Side-chain changes in a nanobody designed against acylphosphatase

Acylphosphatase target: MSDQRIHIFVTGKVQGVFFRQTLKTMAEKNNIFGWVKNLKDGRVEAVLEGNQEKISRMIEWSHGGPPNAQVEDVEIRNETFIGEFSKFDVLY

Starting nanobody: QVQLVESGGGLVQPGGSLRLSCAASGFTAGSYFNYWVRQAPGKGPEWLSHMKRPNKGPKYTDSVKGRFTISRDNAKNTLYLQMNSLKPDDTAVYYCVAVTFTGNAFFYWGQGTQVTVSS

Predicted structure:
Amino acid sequence: MSDQRIHIFVTGKVQGVFFRQTLKTMAEKNNIFGWVKNLKDGRVEAVLEGNQEKISRMIEWSHGGPPNAQVEDVEIRNETFIGEFSKFDVLY
Amino acid sequence: QVQLVESGGGLVQPGGSLRLSCAASGFTAGSYFNYWVRQAPGKGPEWLSHMKRPNKGPKYTDSVKGRFTISRDNAKNTLYLQMNSLKPDDTAVYYCVAVTFTGNAFFYWGQGTQVTVSS
Repeated sequence: MSDQRIHIFVTGKVQGVFFRQTLKTMAEKNNIFGWVKNLKDGRVEAVLEGNQEKISRMIEWSHGGPPNAQVEDVEIRNETFIGEFSKFDVLY
Repeated sequence: QVQLVESGGGLVQPGGSLRLSCAASGFTAGSYFNYWVRQAPGKGPEWLSHMKRPNKGPKYTDSVKGRFTISRDNAKNTLYLQMNSLKPDDTAVYYCVAVTFTGNAFFYWGQGTQVTVSS
């Protein structure tokens, strides 16, 4: 099993709907490390490191988000795994 | 019943071209995203491109930008990947992926089609 690093941008009605907090909960359940934050342009940005299959589940979930979200796009960028994170943080 | 079927893979010389097709069935129009993903031997999945919202062009990873073009024929519910200027490093299994963007999102993967770029 290979570890992977993925950088995503989520577009839509995705701020003010607990997207970041729910993503953190999901990341902790799946041993995914990294961070998530709101961007000034209304998007959510996240970096995920961990097992590639668990990352796939996180990306899958991000297309629906929490119940009040309306996701319009998920941009996925491949990055080189670094292993630099030891927790998953919500950044402000 | 949801199904994705890839086709168009094969053996090609460096510098050659291939066009991959992904026929989708069982999806409600406008309710899913499509991605092309490839996996080379011994490597993790590489997300190559996806169709963005109608008013935005597609996005591509740097390794294929300028060489690969994603498109969709909505009447046939078919996604395409045109691959030009192929290199040995493009050798991989290529997957079509669909994902719903309602409540409980779920990835649907095709079976994959092998692309081999070799002299």

The site spans a helical surface of the target, bearing Ile59, Glu60 and His63, and a neighbouring strand with the acidic residues Glu72, Asp73 and Glu75. The nanobody's CDR3 loop faces the helix, CDR2 faces the strand, and CDR1 bridges the two, with framework residues extending the interface. Numbering is sequential along each chain and follows no antibody scheme.

All structures and binding effects described here are computed, not measured. Each step makes one change to the template, meaning the best nanobody so far.

Swapped into the starting design, the lysine 52 to serine change boosts predicted binding. In CDR2, Lys52 only grazes target Asp73, whereas Ser52 sits against it and forms a hydrogen bond. A short polar side chain may fit here better than a long one, even one of complementary charge. The variant becomes the template.

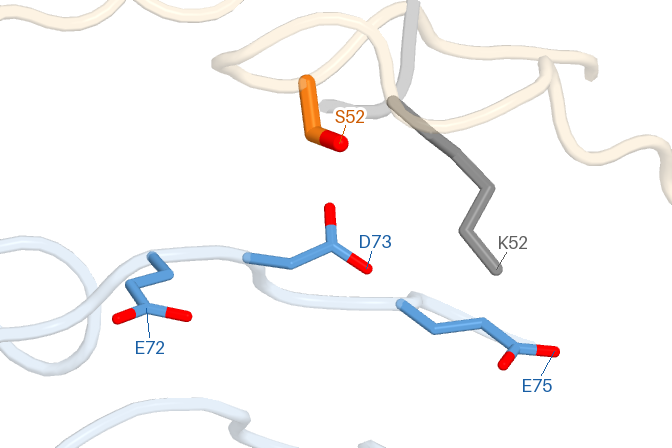
Lysine 52 (gray) to serine (orange), with target Glu72, Asp73 and Glu75 in blue. Throughout, dashed lines are the polar contacts of just the one model drawn; the text follows the consensus of the predictions, so the two can differ.

In silico, alanine 105 to valine should lower affinity sharply. Ala105 in CDR3 rests against target Glu60 and His63, and with valine no reliable bound arrangement is found. There are thus no new contacts to inspect, but a branched side chain plausibly crowds the helix. Alanine stays.

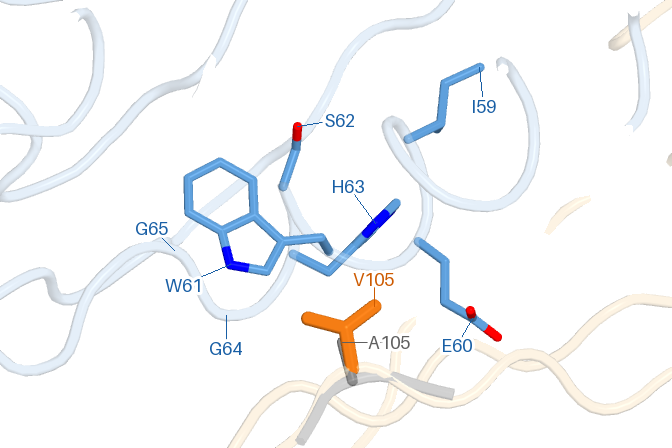
Alanine 105 to valine, with the variant laid onto the earlier pose near target Glu60, His63 and Gly64.

Checked computationally, proline 54 to glycine looks like an upgrade. Neither residue keeps a stable contact with the target from this CDR2 position, but the binder's Phe33 gains one with target Val71. Proline restricts the backbone and glycine frees it, so the benefit may come indirectly from a loop that settles more easily. Gly54 is carried forward.

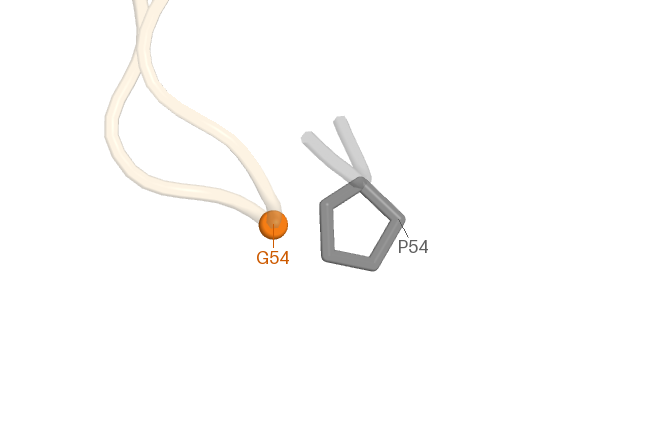
Proline 54 to glycine, with the old binder laid onto the new pose and no target residue close enough to draw.

Phenylalanine 106 to threonine appears to impair modelled binding severely. Phe106 in CDR3 merely brushes target Glu60, and Thr106 makes no lasting contact. Its neighbours suffer, however: Ala105 loses target Glu60 and Phe107 loses target Ile59, which the binder's Trp47 picks up. Phe33 also parts from target Val71. The aromatic ring may support the shape of the loop, and the template keeps it.

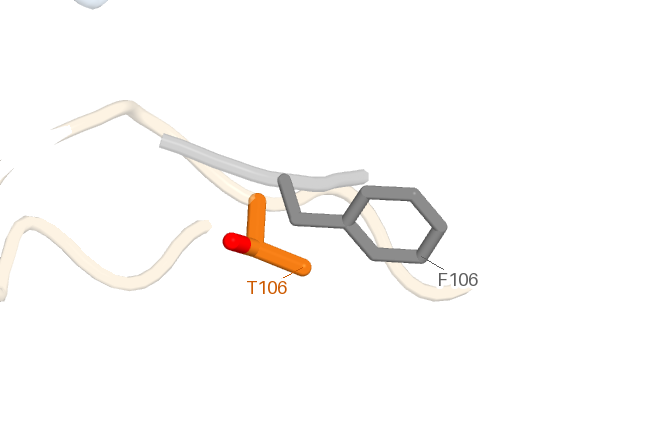
Phenylalanine 106 to threonine, with the old binder laid onto the new pose and no target residue in range.

Versus the template, the phenylalanine 107 to proline variant is predicted to be much the weaker binder. Phe107 in CDR3 lies across target Ser56, Ile59, Glu60 and His63, and its backbone hydrogen-bonds to Glu60. Pro107 touches only Glu60, without that bond, and the binder's Ala105 loses its own contact there. Proline has a short reach and no backbone NH to donate, which probably explains the loss. The change is discarded.

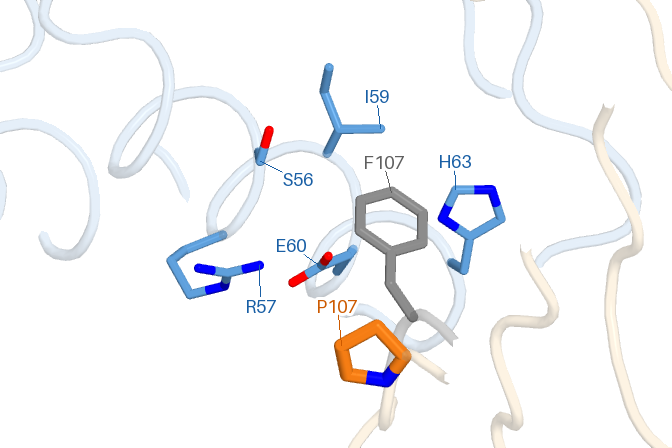
Phenylalanine 107 to proline, beside target Ser56, Ile59, Glu60 and His63.

Introduced into the template, the histidine 50 to valine change greatly impairs predicted binding. His50 in CDR2 lies against target Asp73 and Glu75 and hydrogen-bonds to Asp73 and the backbone of Val74. Val50 scarcely reaches Asp73, and a hydrogen bond regained between that residue and the binder's Ser52 does not compensate. This polar stretch of strand seems to need partners that a hydrocarbon cannot supply, and His50 is retained.

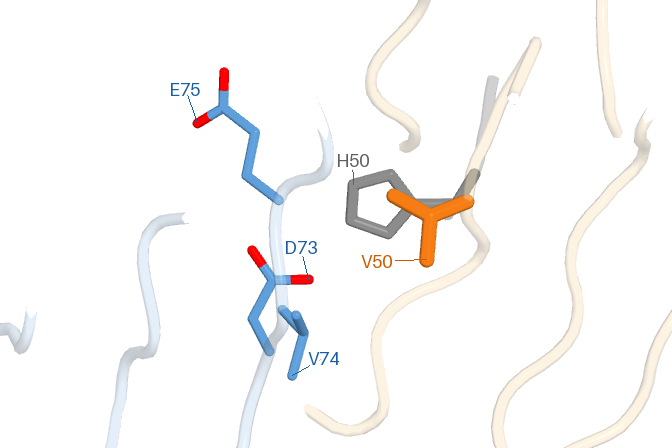
Histidine 50 to valine, beside target Asp73, Val74 and Glu75.

By computation, valine 99 to histidine should lower affinity substantially. Both residues meet target His63 from CDR3, but contacts shift elsewhere. The binder's Phe33, His50 and Ala105 lose target Val71, Glu75 and Glu60, respectively, while Trp47 gains target Ile59. The larger, more polar ring may nudge the surfaces out of register. The template is unchanged.

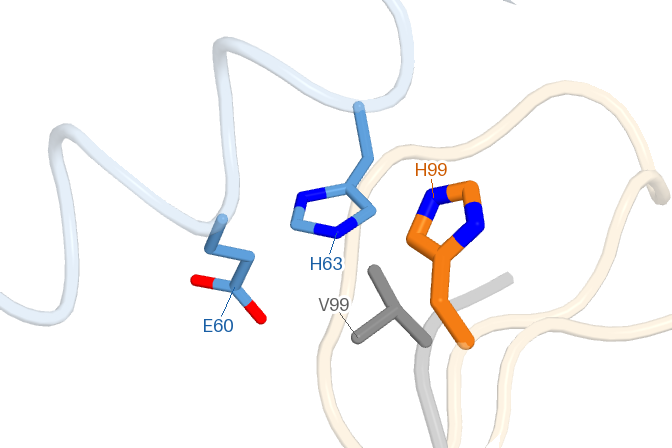
Valine 99 to histidine, beside target Glu60 and His63.

Examined in silico, alanine 105 to lysine looks like a downgrade. Although target Glu60 offers an opposite charge, Lys105 finds no stable partner and gives up alanine's contacts with Glu60 and His63. The binder's Trp47 gains target Ile59, but Phe33 and Arg53 lose target Val71, and Lys59 loses its salt bridge to target Asp73. Together with valine, this suggests room for only a small side chain, with flexible lysine perhaps doing less harm because it can turn away. Ala105 remains.

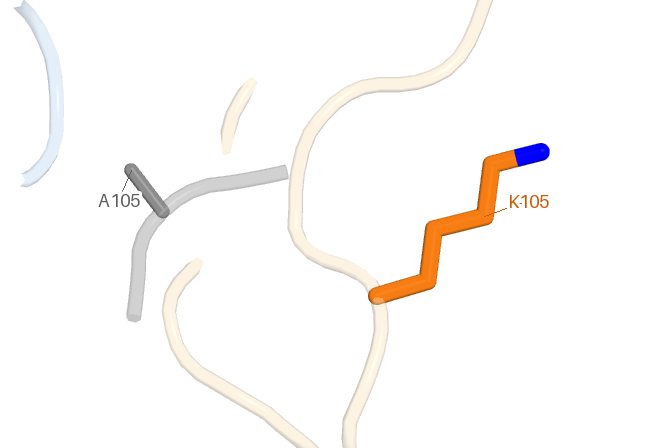
Alanine 105 to lysine, with the old binder laid onto the new pose and no target residue near enough to show.

Arginine 53 to lysine appears to have little effect on computed binding. Either CDR2 residue hydrogen-bonds to the backbone of target Val71, as might be expected of two long, positively charged donors. The binder's Ala105 loses contact with target Glu60 at no evident cost. The template keeps arginine.

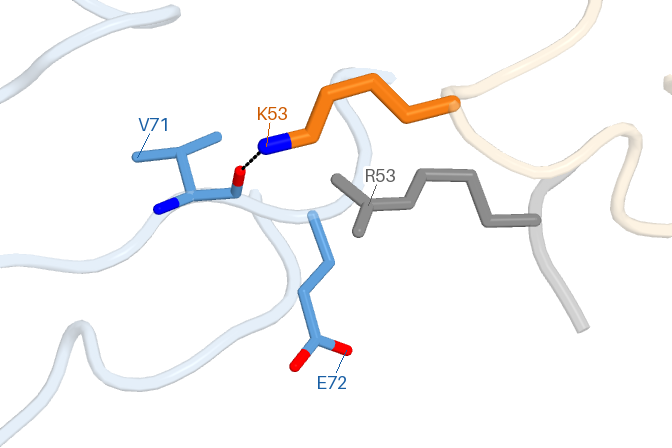
Arginine 53 to lysine, with the old binder laid onto the new pose beside target Val71 and Glu72.

Compared with the template, the arginine 53 to leucine variant is expected to bind about equally well. Leu53 gives up the hydrogen bond to target Val71 and instead leans against target Glu72. One interaction may offset the other, or neither may contribute much; in either case, a positive charge seems dispensable here. The change is not adopted.

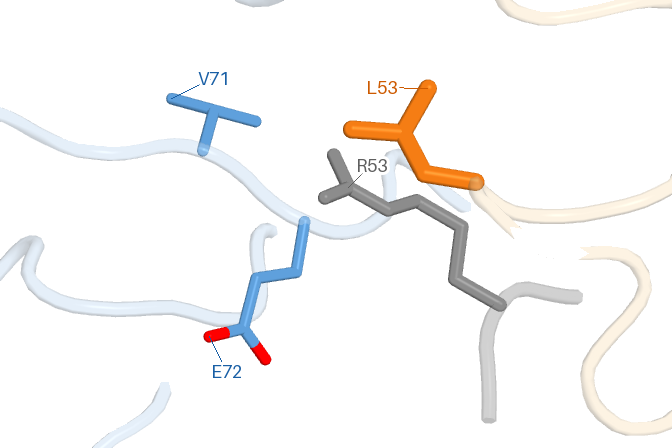
Arginine 53 to leucine, beside target Val71 and Glu72.

Placed in the template, the histidine 50 to leucine change badly weakens predicted binding. Where His50 engages target Asp73, Val74 and Glu75, the leucine variant cannot be positioned on the target with confidence. Leucine is closer to histidine in size than valine is, so bulk alone seems no substitute for a flat, hydrogen-bonding ring. Histidine stays.

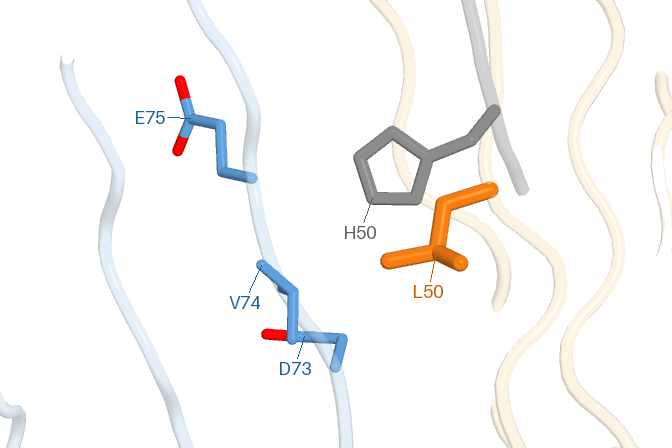
Histidine 50 to leucine, shown with target Asp73, Val74 and Glu75.

In silico, phenylalanine 107 to methionine should raise affinity markedly. Met107 keeps the contacts with target Ile59 and Glu60 and the backbone hydrogen bond to Glu60, while giving up Ser56 and His63. Elsewhere, the binder's Trp47 meets target Ile59, and Arg53 forms a backbone-to-backbone hydrogen bond with target Glu72. A flexible hydrophobic chain may let the whole nanobody seat better than a rigid ring does, and unlike proline it preserves the backbone NH. Met107 joins Ser52 and Gly54 in the template.

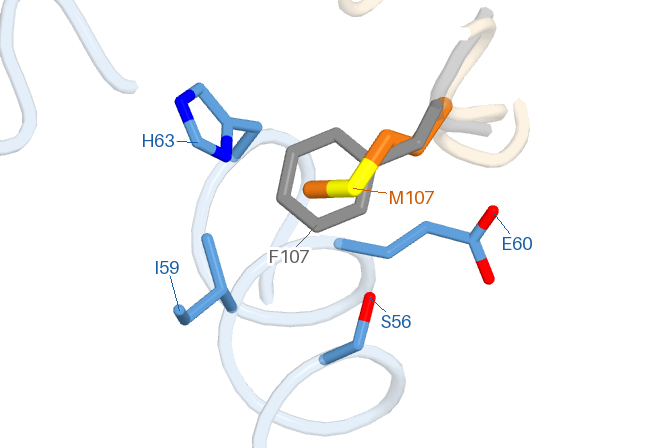
Phenylalanine 107 to methionine, beside target Ser56, Ile59, Glu60 and His63.

Checked by computation, lysine 56 to aspartate looks neutral. This CDR2 position has no persistent contact with the target before or after, which may be why reversing its charge is tolerated despite the acidic site. The backbone bond from the binder's Arg53 to target Glu72 disappears without a clear penalty. Lys56 is kept.

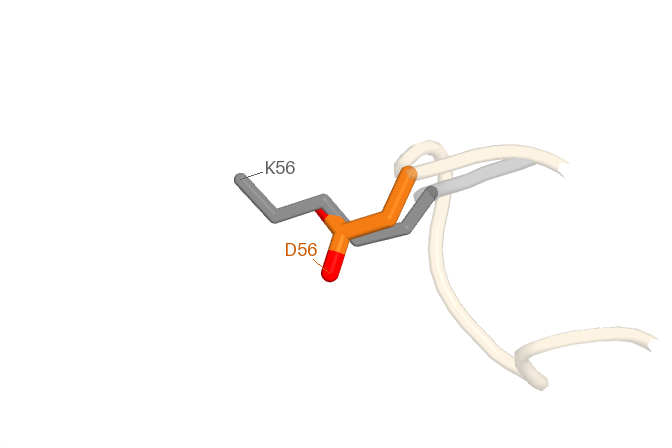
Lysine 56 to aspartate, with no target residue close enough to draw.

Serine 52 to tyrosine appears to impair predicted binding. In the current template Ser52 simply rests against target Asp73, while Tyr52 both touches it and hydrogen-bonds to it. However, the binder's Lys59 loses its salt bridge to that aspartate, and Arg53 loses its backbone bond to target Glu72. Since lysine and tyrosine both trail serine, small size probably matters more here than the hydrogen bond. Ser52 stays.

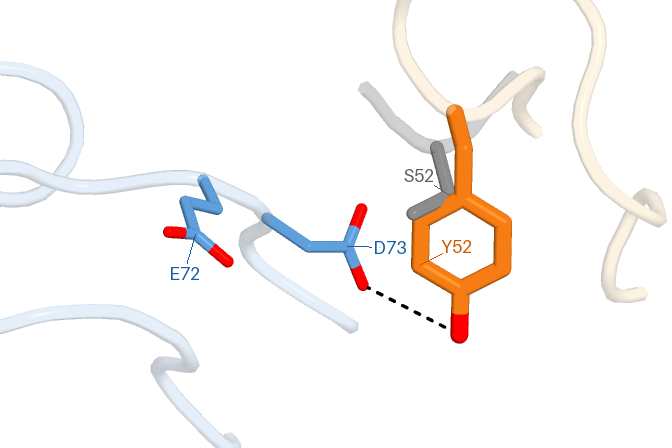
Serine 52 to tyrosine, beside target Glu72 and Asp73.

Versus the template, the phenylalanine 33 to leucine variant is predicted to be about as good a binder. Phe33 in CDR1 covers target His63, Val71 and Glu72, whereas Leu33 meets His63 and Asp73. The binder's Phe101 also reaches target His63, while Arg53 loses its bonds to target Val71 and Glu72 and Lys59 its salt bridge to target Asp73. The new packing may balance those losses, suggesting that an aromatic ring is not essential. Phe33 is retained.

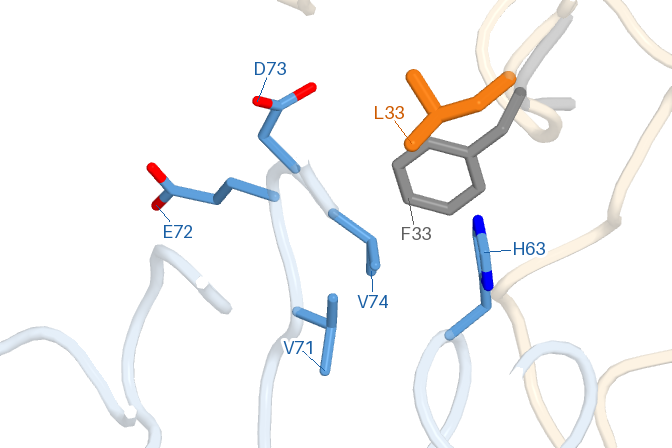
Phenylalanine 33 to leucine, beside target His63, Val71, Glu72 and Asp73.

Swapped into the template that now carries Met107, the histidine 50 to valine change again greatly impairs modelled binding. Val50 makes only glancing contact with target Asp73 and Val74, histidine's hydrogen bonds are gone, and the binder's Arg53 loses its backbone bond to target Glu72. The gain from methionine evidently does not relieve the need for a polar anchor on the strand. The change is rejected.

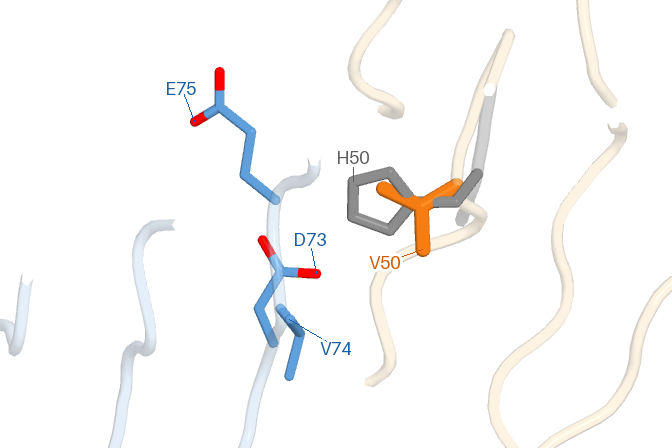
Histidine 50 to valine, shown with target Asp73, Val74 and Glu75.

In silico, asparagine 104 to glutamine should not appreciably alter affinity. Neither amide holds a contact with the target from this CDR3 position. The binder's Ser52 gains a hydrogen bond to the backbone of target Glu72 and Phe101 reaches target Gly64, while Phe33 loses target Val71 and Arg53 its backbone bond to target Glu72. These shifts may cancel, and Asn104 remains.

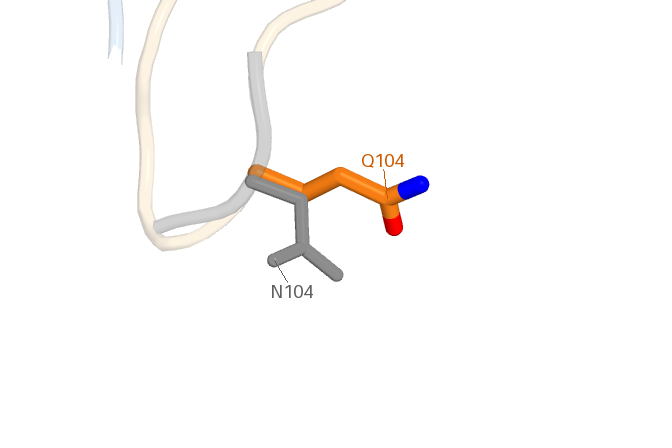
Asparagine 104 to glutamine, with no target residue near enough to show.

Assessed computationally, valine 99 to methionine looks like a downgrade. Met99 touches target His63 as valine does, and the binder's Arg53 loses its backbone bond to target Glu72. Neutral changes lose that bond too, so the contacts do not explain the result. The position may prefer a compact residue, with pliable methionine less disruptive than histidine. Val99 stays.

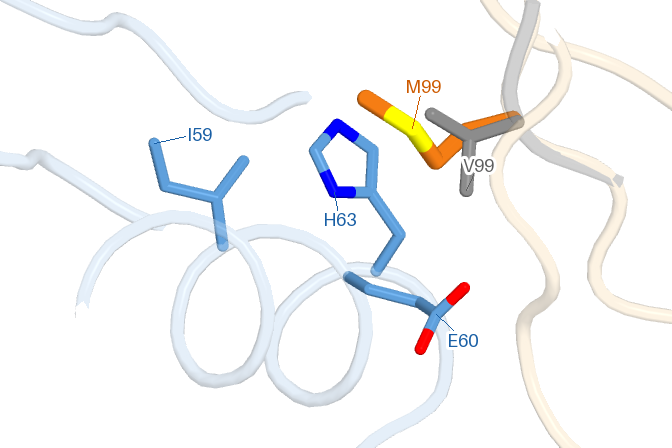
Valine 99 to methionine, beside target Ile59, Glu60 and His63.

The best design overall combines lysine 52 to serine, proline 54 to glycine and phenylalanine 107 to methionine. It is predicted to bind far better than the starting nanobody, and its interface is modelled with confidence.

Final nanobody: QVQLVESGGGLVQPGGSLRLSCAASGFTAGSYFNYWVRQAPGKGPEWLSHMSRGNKGPKYTDSVKGRFTISRDNAKNTLYLQMNSLKPDDTAVYYCVAVTFTGNAFMYWGQGTQVTVSS

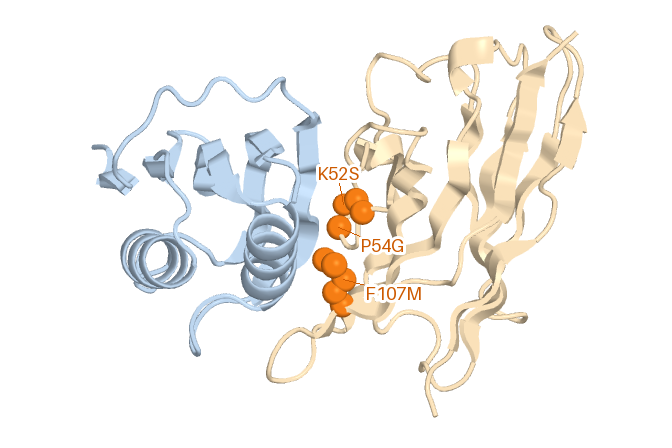
The final complex, with the target in pale blue, the binder in pale orange and the side chains that differ from the start as orange spheres.

Along the target's acidic strand, the predictions favor a hydrogen-bonding histidine at binder position 50, a small residue such as serine at 52, and glycine over proline at 54. Against the helix, they favor compact valine at 99 and alanine at 105, with flexible, hydrophobic methionine at 107, whose backbone bonds to target Glu60. The binder's Tyr35, Lys59 and framework residues Pro45, Glu46, Trp47 and Thr61 also carry the modelled interface, although no alternatives are tested there. Binder positions 33, 53, 56 and 104 tolerate the substitutions tried, without gain.

The predictions argue against aliphatic residues at binder position 50, larger side chains at 52, 99 and 105, and proline at 107. They also favor keeping Phe106 over threonine, even though its ring hardly meets the target.